A helical minibinder against the ribonuclease VapC

An arginine sits on a loop at one end of this binding site, a positive charge beside a run of largely hydrophobic helical surface. The target is the ribonuclease VapC from a Bacillota bacterium, and the binder is a 67-residue miniprotein. All structures and effects on binding described here came from computer prediction, and none was measured.

Target sequence: MRAVKVFVDTSAWIALLALKDAHHIHAEGAFAGLLAGNALVVTSNYIVDETVTWLRMRAGYEVAVSFREIIYQSQECSRLHLAWITEPIERKAWELFTRHPGLKLSLTDCTTAVLAAQLKLHIWSYDSDFAAIGCSVWAD

Starting binder sequence: MEEEIKRLKKELDDLKLKTADVKMLYKFKEMQGVLTEEDEESYKEKMKKAKELIKEYRERIAELEAQ

A model of the two together, with the target as the first chain:
């Protein structure tokens, strides 16, 4: 049986980890469902960068360090796949970024879209309209 | 014999995944600052049991593969 692959972006990580985030209740339930369904959790080094930085500024040094540690520990046991944004992926993301000047998608969002096509991902996000560029959006 | 080894390997893989889920959820509670003493004791017990079961599965698989 093929496992569903769910890419967790920065907004989804923050919603899950920050108790006061407007989406926290939904994110908590959605993540539990993701785990219960044995979905593969996917994220990228660009997402980890953004999330660690946000946590450092808003939640504290120890929380930011702990986030990166659990990502790497989860990858070690294959519960999570940390996709690396390579130079070829970044160049494709740049092309996508420049092709859509009317959309509010960051360069990081475009790297996520490139990964989604390559790895057949469903994207979990609260802040970005990936459907507008044809990505599969995860909605539990 | 071969079917038993395959079944045990699948069960071991499933155990490893569920153990990783428990660890991730525990760490998220720690990051949120909402861990209780009960959470810590439950986590230690679950990890101890998981370690013992993983060892048992590995030993049973190794025994069967040596036959």

The binder met the target with its first helix. Leu17, Ala20 and Asp21 gathered around the target's Arg79, the middle of the helix covered the target's Phe31 and Ile70, and Gln32 reached the target's Leu16. Each variant was made from the best design so far and compared with it.

The first variant changed binder Met24 to Pro and Leu25 to Glu. Both had touched the target's Phe31, with the methionine also reaching Arg79 and the leucine Leu35. With these substitutions in place, predicted binding was much weaker than for the starting design. No reliable complex emerged. Proline disrupts helices and glutamate is costly to bury, so either could have been responsible.

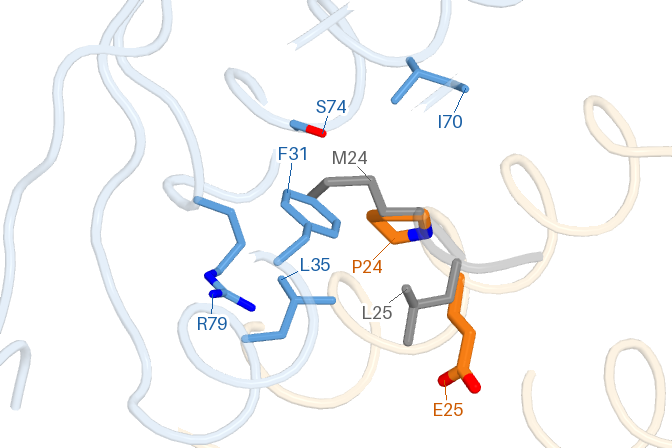
Met24 to Pro and Leu25 to Glu near target Phe31, Leu35 and Arg79, with old side chains gray, new ones orange and target residues blue. Each close-up shows one of several predicted models, with close polar atoms joined by dashes; some don't hold up in repeat predictions, and the text doesn't count them.

Binder Ala20, which touched only the target's Arg79, was changed to Met. Computed binding strength seemed higher than for the starting design. The methionine reached target Gln73, Ser74 and Cys77 as well, although binder Met24 lost touch with Arg79. The long, flexible side chain probably filled space that alanine had left empty. This became the best design so far.

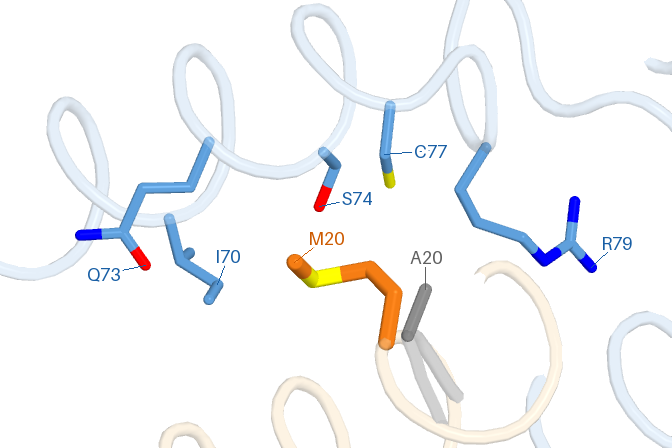
Ala20 to Met, with target Gln73, Ser74, Cys77 and Arg79.

Next came Asp21 to Pro with Lys23 to Asn. The aspartate had formed a salt bridge with target Arg79 and touched Leu35, while the lysine lay against target Ile70 and hydrogen-bonded to Gln73. The predicted consequence was a large loss of binding. The binder could not be placed with confidence, perhaps because two polar links were disturbed and a proline entered the helix.

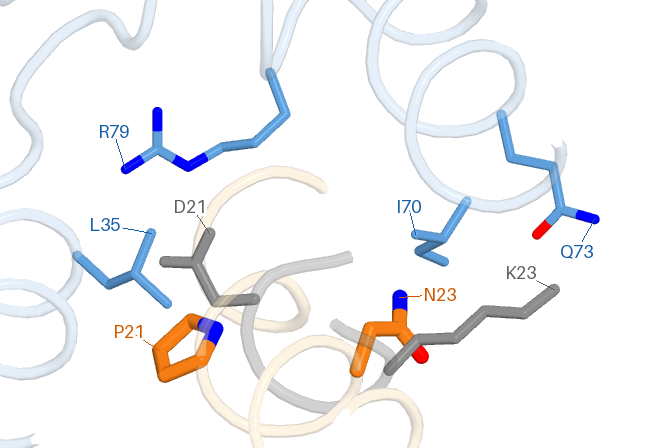
Asp21 to Pro and Lys23 to Asn, laid onto the earlier pose beside target Leu35, Ile70, Gln73 and Arg79.

Binder Gln32 hydrogen-bonded to the backbone of target Leu16 and touched Leu19. With Gln32 changed to Leu, modelled binding was much weaker. The leucine met target Leu17, Ala18, Leu19 and His24, but its side chain cannot form a hydrogen bond. The wider contact apparently did not repay the loss of that link.

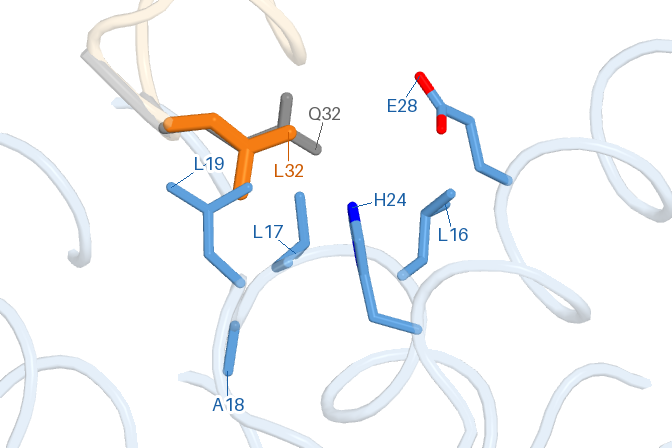
Gln32 to Leu, with target Leu16, Leu17, Ala18, Leu19 and His24.

Asp21, the binder's salt-bridge partner for target Arg79, was then changed to Asn alone. Expected binding strength was far lower, and the complex had no dependable arrangement. Asparagine keeps nearly the same shape without the charge, which suggests that the charge mattered.

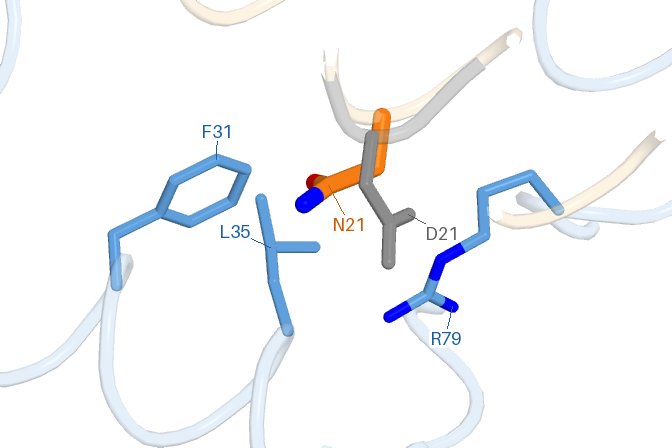
Asp21 to Asn, laid onto the earlier pose near target Phe31, Leu35 and Arg79.

Another variant combined Met24 to Phe with Gln32 to Arg. The methionine now lay against target Phe31, Ile70 and Ser74, and the glutamine held the backbone of target Leu16. Binding worsened in the prediction. Yet the phenylalanine added contacts with target Leu35 and Arg79, and the arginine kept the backbone bond and formed a salt bridge with target Glu28. These contacts do not explain the decline, and neither substitution can be singled out.

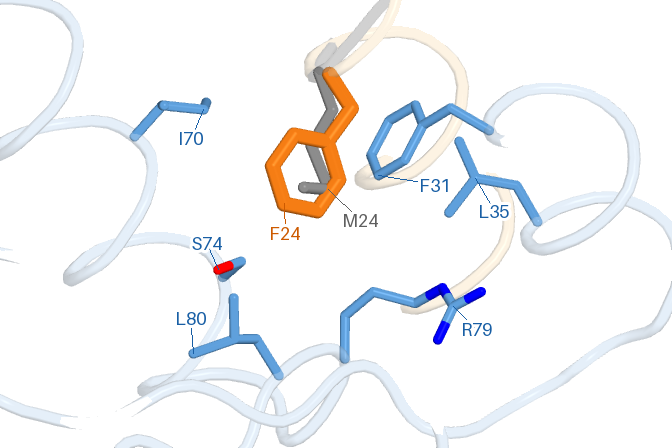
Met24 to Phe, with target Phe31, Leu35, Ile70, Ser74 and Arg79.

Binder Leu17 to Ile was paired with Lys27 to Val. The leucine had touched target Cys77 and Arg79, and the lysine target Ile70. With both in place, predicted binding was stronger than for the best design so far. The isoleucine touched only Arg79, the valine kept Ile70, and binder Met24 regained Arg79. A small hydrophobic residue may suit Ile70 better than a charged one, although the credit could belong to either substitution. Both were carried forward with Met20.

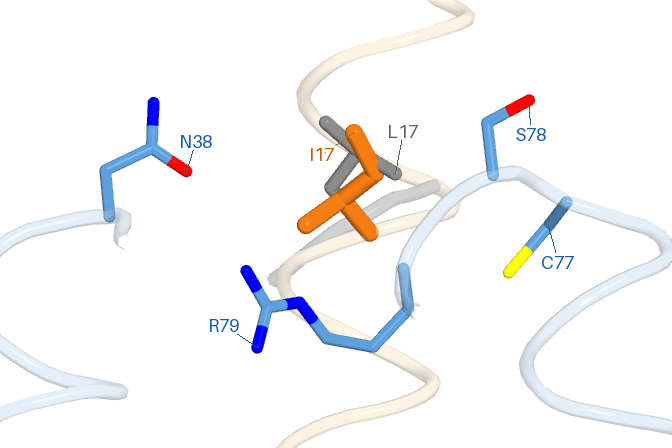
Leu17 to Ile, with target Asn38, Cys77, Ser78 and Arg79.

Met20 to Gln and Asp21 to Glu altered the binder residue spanning target Gln73, Ser74, Cys77 and Arg79, together with the neighboring salt bridge. Computed binding strength seemed far lower, with no trustworthy placement of the binder. Glutamine is more polar than methionine, and glutamate holds its charge farther out than aspartate. Either might have spoiled the fit.

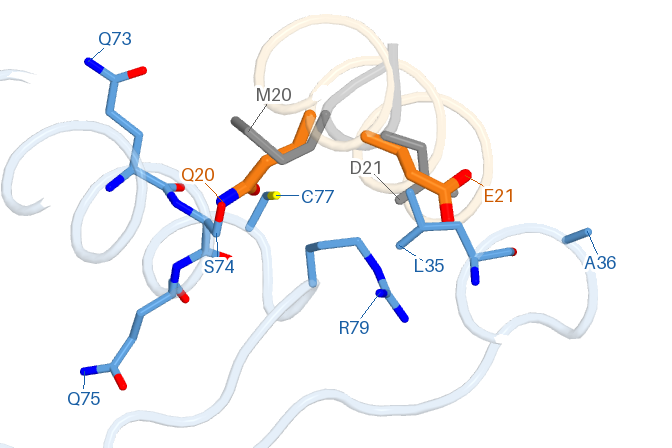
Met20 to Gln and Asp21 to Glu, laid onto the earlier pose near target Leu35, Gln73, Ser74, Cys77 and Arg79.

Binder Met24, in contact with target Phe31, Ile70, Ser74 and Arg79, was changed to Tyr. The modelled effect was poorer binding. The tyrosine hydrogen-bonded to Ser74 and reached target Leu35, but it gave up Arg79, and binder Leu25 lost both Phe31 and Leu35. The rigid ring may have gained its contacts at its neighbor's expense.

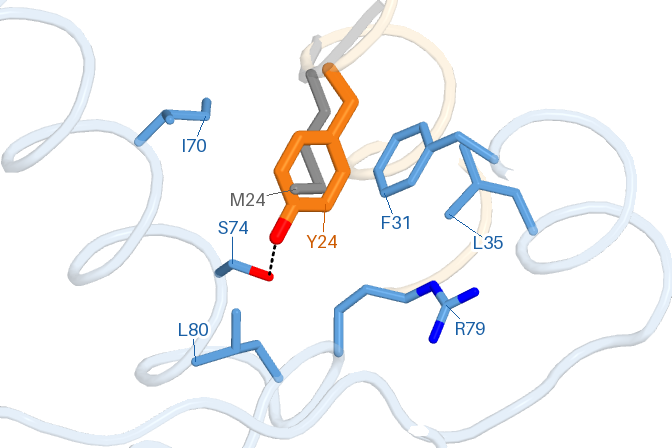
Met24 to Tyr, with target Phe31, Leu35, Ile70, Ser74 and Arg79.

Met20 to Leu exchanged the binder side chain lying along target Gln73, Ser74, Cys77 and Arg79 for a branched one. With leucine in place, binding was expected to be much weaker. It fell short of Gln73, and binder Met24 lost target Phe31 and Ser74. Hydrophobicity alone was apparently insufficient here, and methionine's reach and flexibility probably counted.

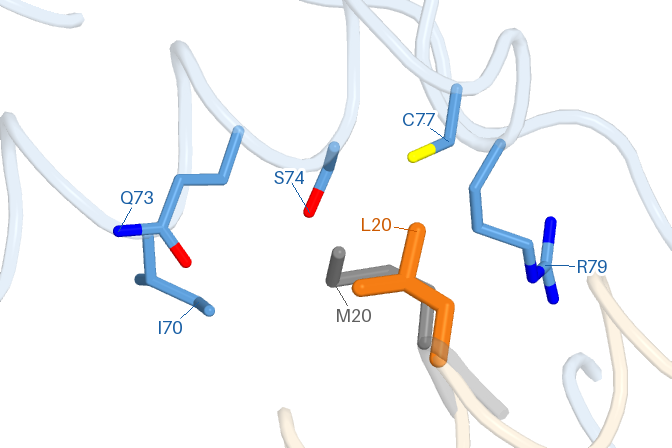
Met20 to Leu, with target Gln73, Ser74, Cys77 and Arg79.

Ile17 to Ser came with Met24 to Gln. Both binder residues had touched target Arg79, and the methionine also Phe31, Ile70 and Ser74. Predicted binding strength was far lower. The serine still met Arg79, while the glutamine lost it, kept Phe31 and Ile70, and hydrogen-bonded to Ser74. Placing an amide between hydrophobic residues may have been costly, as may shrinking residue 17.

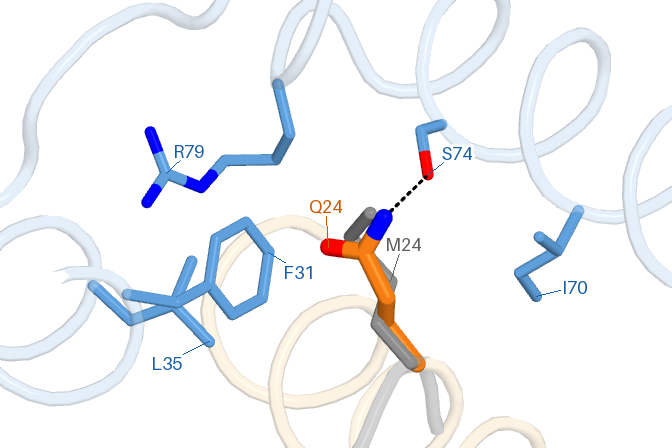
Met24 to Gln, with target Phe31, Ile70, Ser74 and Arg79.

Met20 to Thr and Met31 to Ile replaced two binder methionines, one running from target Gln73 to Arg79 and the other lying among target Leu17, Val63, Ser66 and Phe67. Computed binding declined. The threonine missed Gln73 and the isoleucine missed Ser66, although binder Val27 picked up the latter. Both replacements are shorter and branch near the backbone, so either may have filled its space less well.

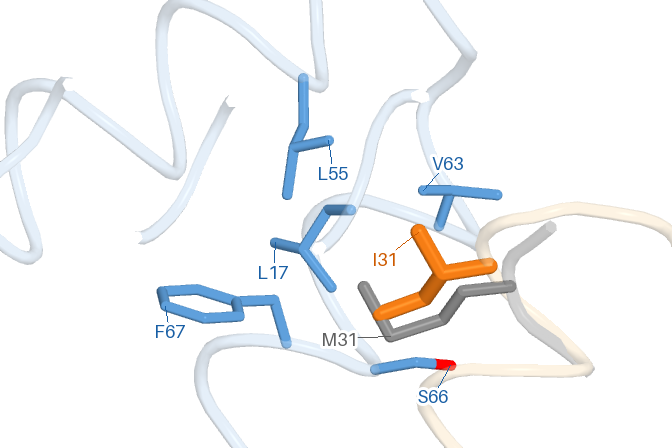
Met31 to Ile, with target Leu17, Val63, Ser66 and Phe67.

Lys23 to Met was tried with Phe28 to Tyr. The binder's lysine had touched target Ile70 and bonded to Gln73, and its phenylalanine rested against target Leu16, Leu17 and Phe31. With this pair in place, modelled binding was much weaker. No convincing complex was found. The cause could have been the loss of lysine's hydrogen bond or the arrival of a hydroxyl in a hydrophobic patch.

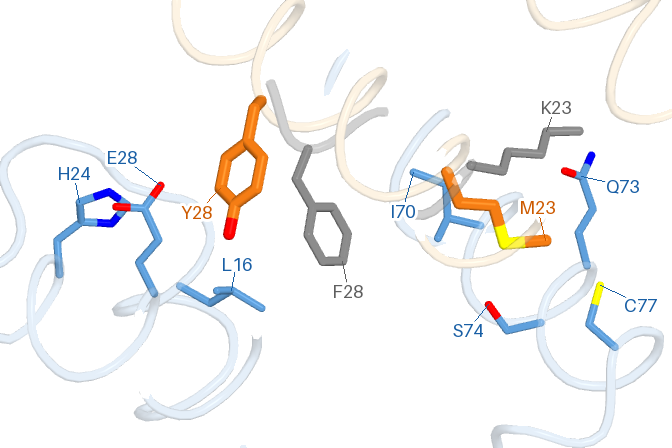
Lys23 to Met and Phe28 to Tyr, near target Leu16, His24, Glu28, Ile70 and Gln73.

Ile17 to Leu and Met20 to Ala restored two starting residues while keeping Val27. Both outgoing side chains had touched target Arg79, and the methionine also Gln73, Ser74 and Cys77. Binding strength seemed lower in the prediction. The leucine added target Arg2 and Asn38, but the alanine retained only Arg79. This agreed with the earlier benefit of Met20, though it did not isolate position 17.

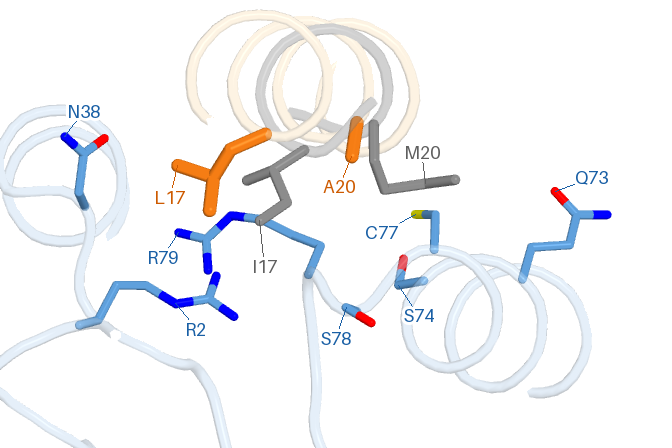
Ile17 to Leu and Met20 to Ala, with target Arg2, Asn38, Gln73, Ser74, Cys77 and Arg79.

Phe28 to Tyr was also combined with Gln32 to Tyr, changing the binder's ring against target Leu16, Leu17 and Phe31 and its hydrogen bond to the Leu16 backbone. Predicted binding fell sharply, and the binder's position was uncertain. Both variants containing Tyr28 fared this way, casting suspicion on its hydroxyl, but each carried a second substitution.

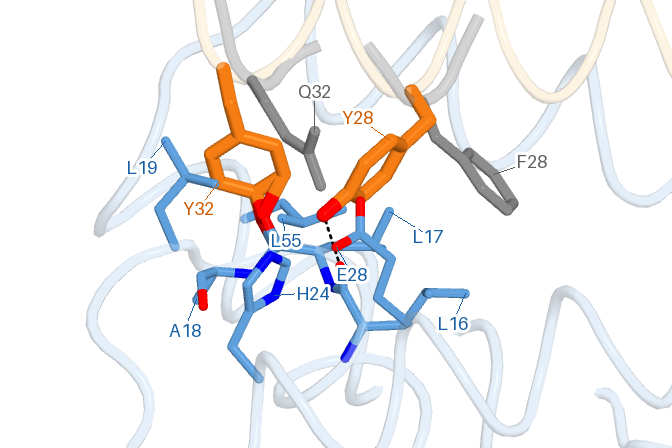
Phe28 to Tyr and Gln32 to Tyr, with target Leu16, Leu17, Leu19 and His24.

Binder Met20, beside target Gln73, Ser74, Cys77 and Arg79, was changed to Arg. With arginine in place, computed binding was much weaker and no reliable complex formed. The side chain had ample length, but its positive charge would probably have been repelled by Arg79.

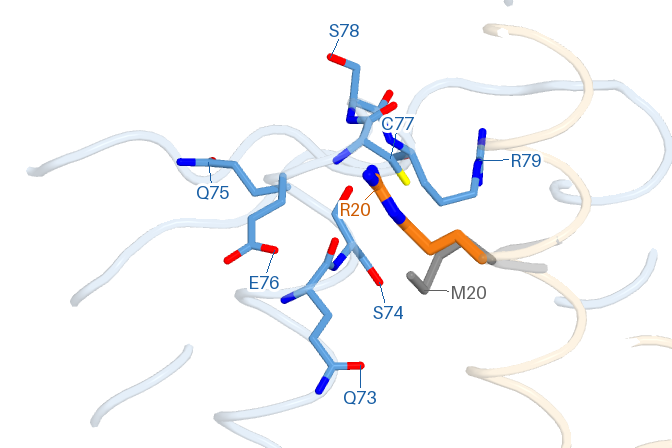
Met20 to Arg, laid onto the earlier pose near target Gln73, Ser74, Cys77 and Arg79.

Asp21 to Asn was tested again, now alongside Ile17 and Val27, where the aspartate still touched target Leu35 and paired with Arg79. Expected binding strength was far lower. Once more the binder could not be placed dependably, suggesting that the intervening substitutions had not made the charge dispensable.

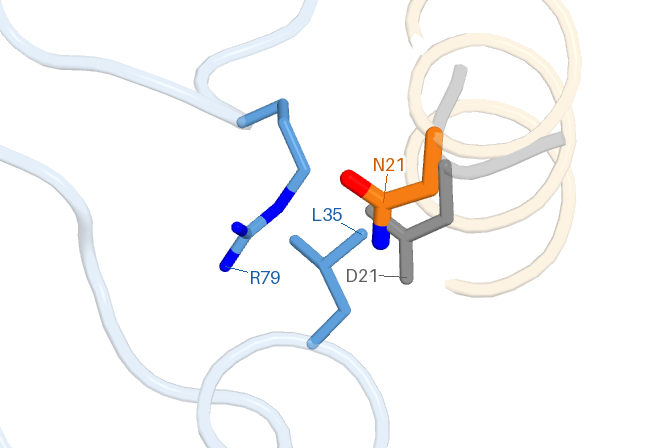
Asp21 to Asn, laid onto the earlier pose beside target Leu35 and Arg79.

Phe28 to Leu and Gln32 to Asn shrank the binder residues that met target Leu16, Leu17, Leu19 and Phe31. The predicted result was a large drop in binding. Both replacements kept the same partners, including the backbone hydrogen bond, while binder Met24 lost target Arg79 and Leu25 lost target Phe31. The smaller side chains may have fitted less snugly, but the contacts explain little of so large a change.

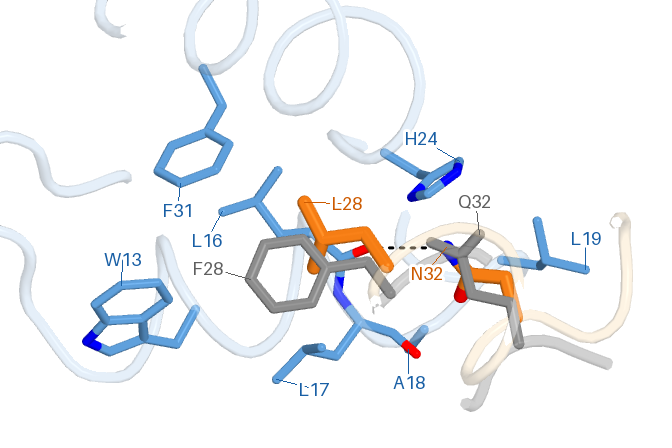
Phe28 to Leu and Gln32 to Asn, with target Leu16, Leu17, Leu19 and Phe31.

The best design overall carried Leu17 to Ile, Ala20 to Met and Lys27 to Val. Its interface was modelled with confidence, and its predicted binding was far stronger than that of the starting design.

Final binder sequence: MEEEIKRLKKELDDLKIKTMDVKMLYVFKEMQGVLTEEDEESYKEKMKKAKELIKEYRERIAELEAQ

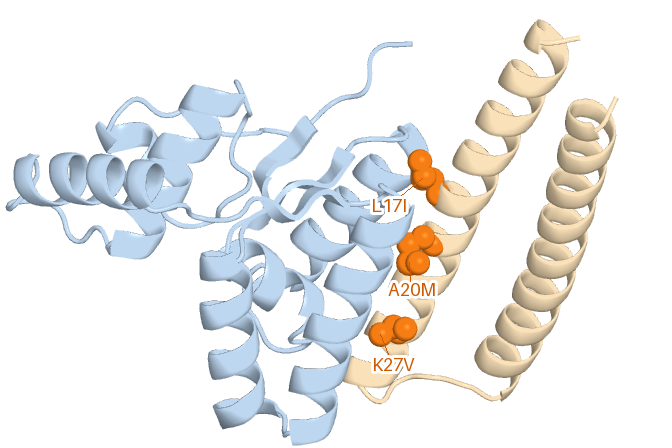
The final complex, with the target pale blue, the binder pale orange and side chains that differ from the start as orange spheres.

The predictions favor a helix with a hydrophobic face and a polar anchor toward each end. One anchor is binder Asp21, whose negative charge meets target Arg79. The other is Gln32, which bonds to the backbone of target Leu16. Binder position 20 favors the long, uncharged, unbranched side chain of methionine, reaching from target Arg79 to Gln73.

Between the anchors, the predictions favor flexible Met24 against target Phe31 and Ile70. Binder Leu25 against target Leu35, Phe28 against target Leu16, Leu17 and Phe31, and Met31 against target Val63 and Phe67 complete the hydrophobic face, while Lys23 bonds to target Gln73. These four were changed only in pairs, so their individual importance is less certain, and Ile17 and Val27 likewise earned their places together.

The predictions argue against neutralizing position 21, putting arginine or leucine at 20, tyrosine at 24 or leucine at 32. With less certainty, they disfavor proline in the helix and polar groups in its hydrophobic face. Extra contacts alone were a poor guide, since several variants gained them and were still predicted to bind more weakly.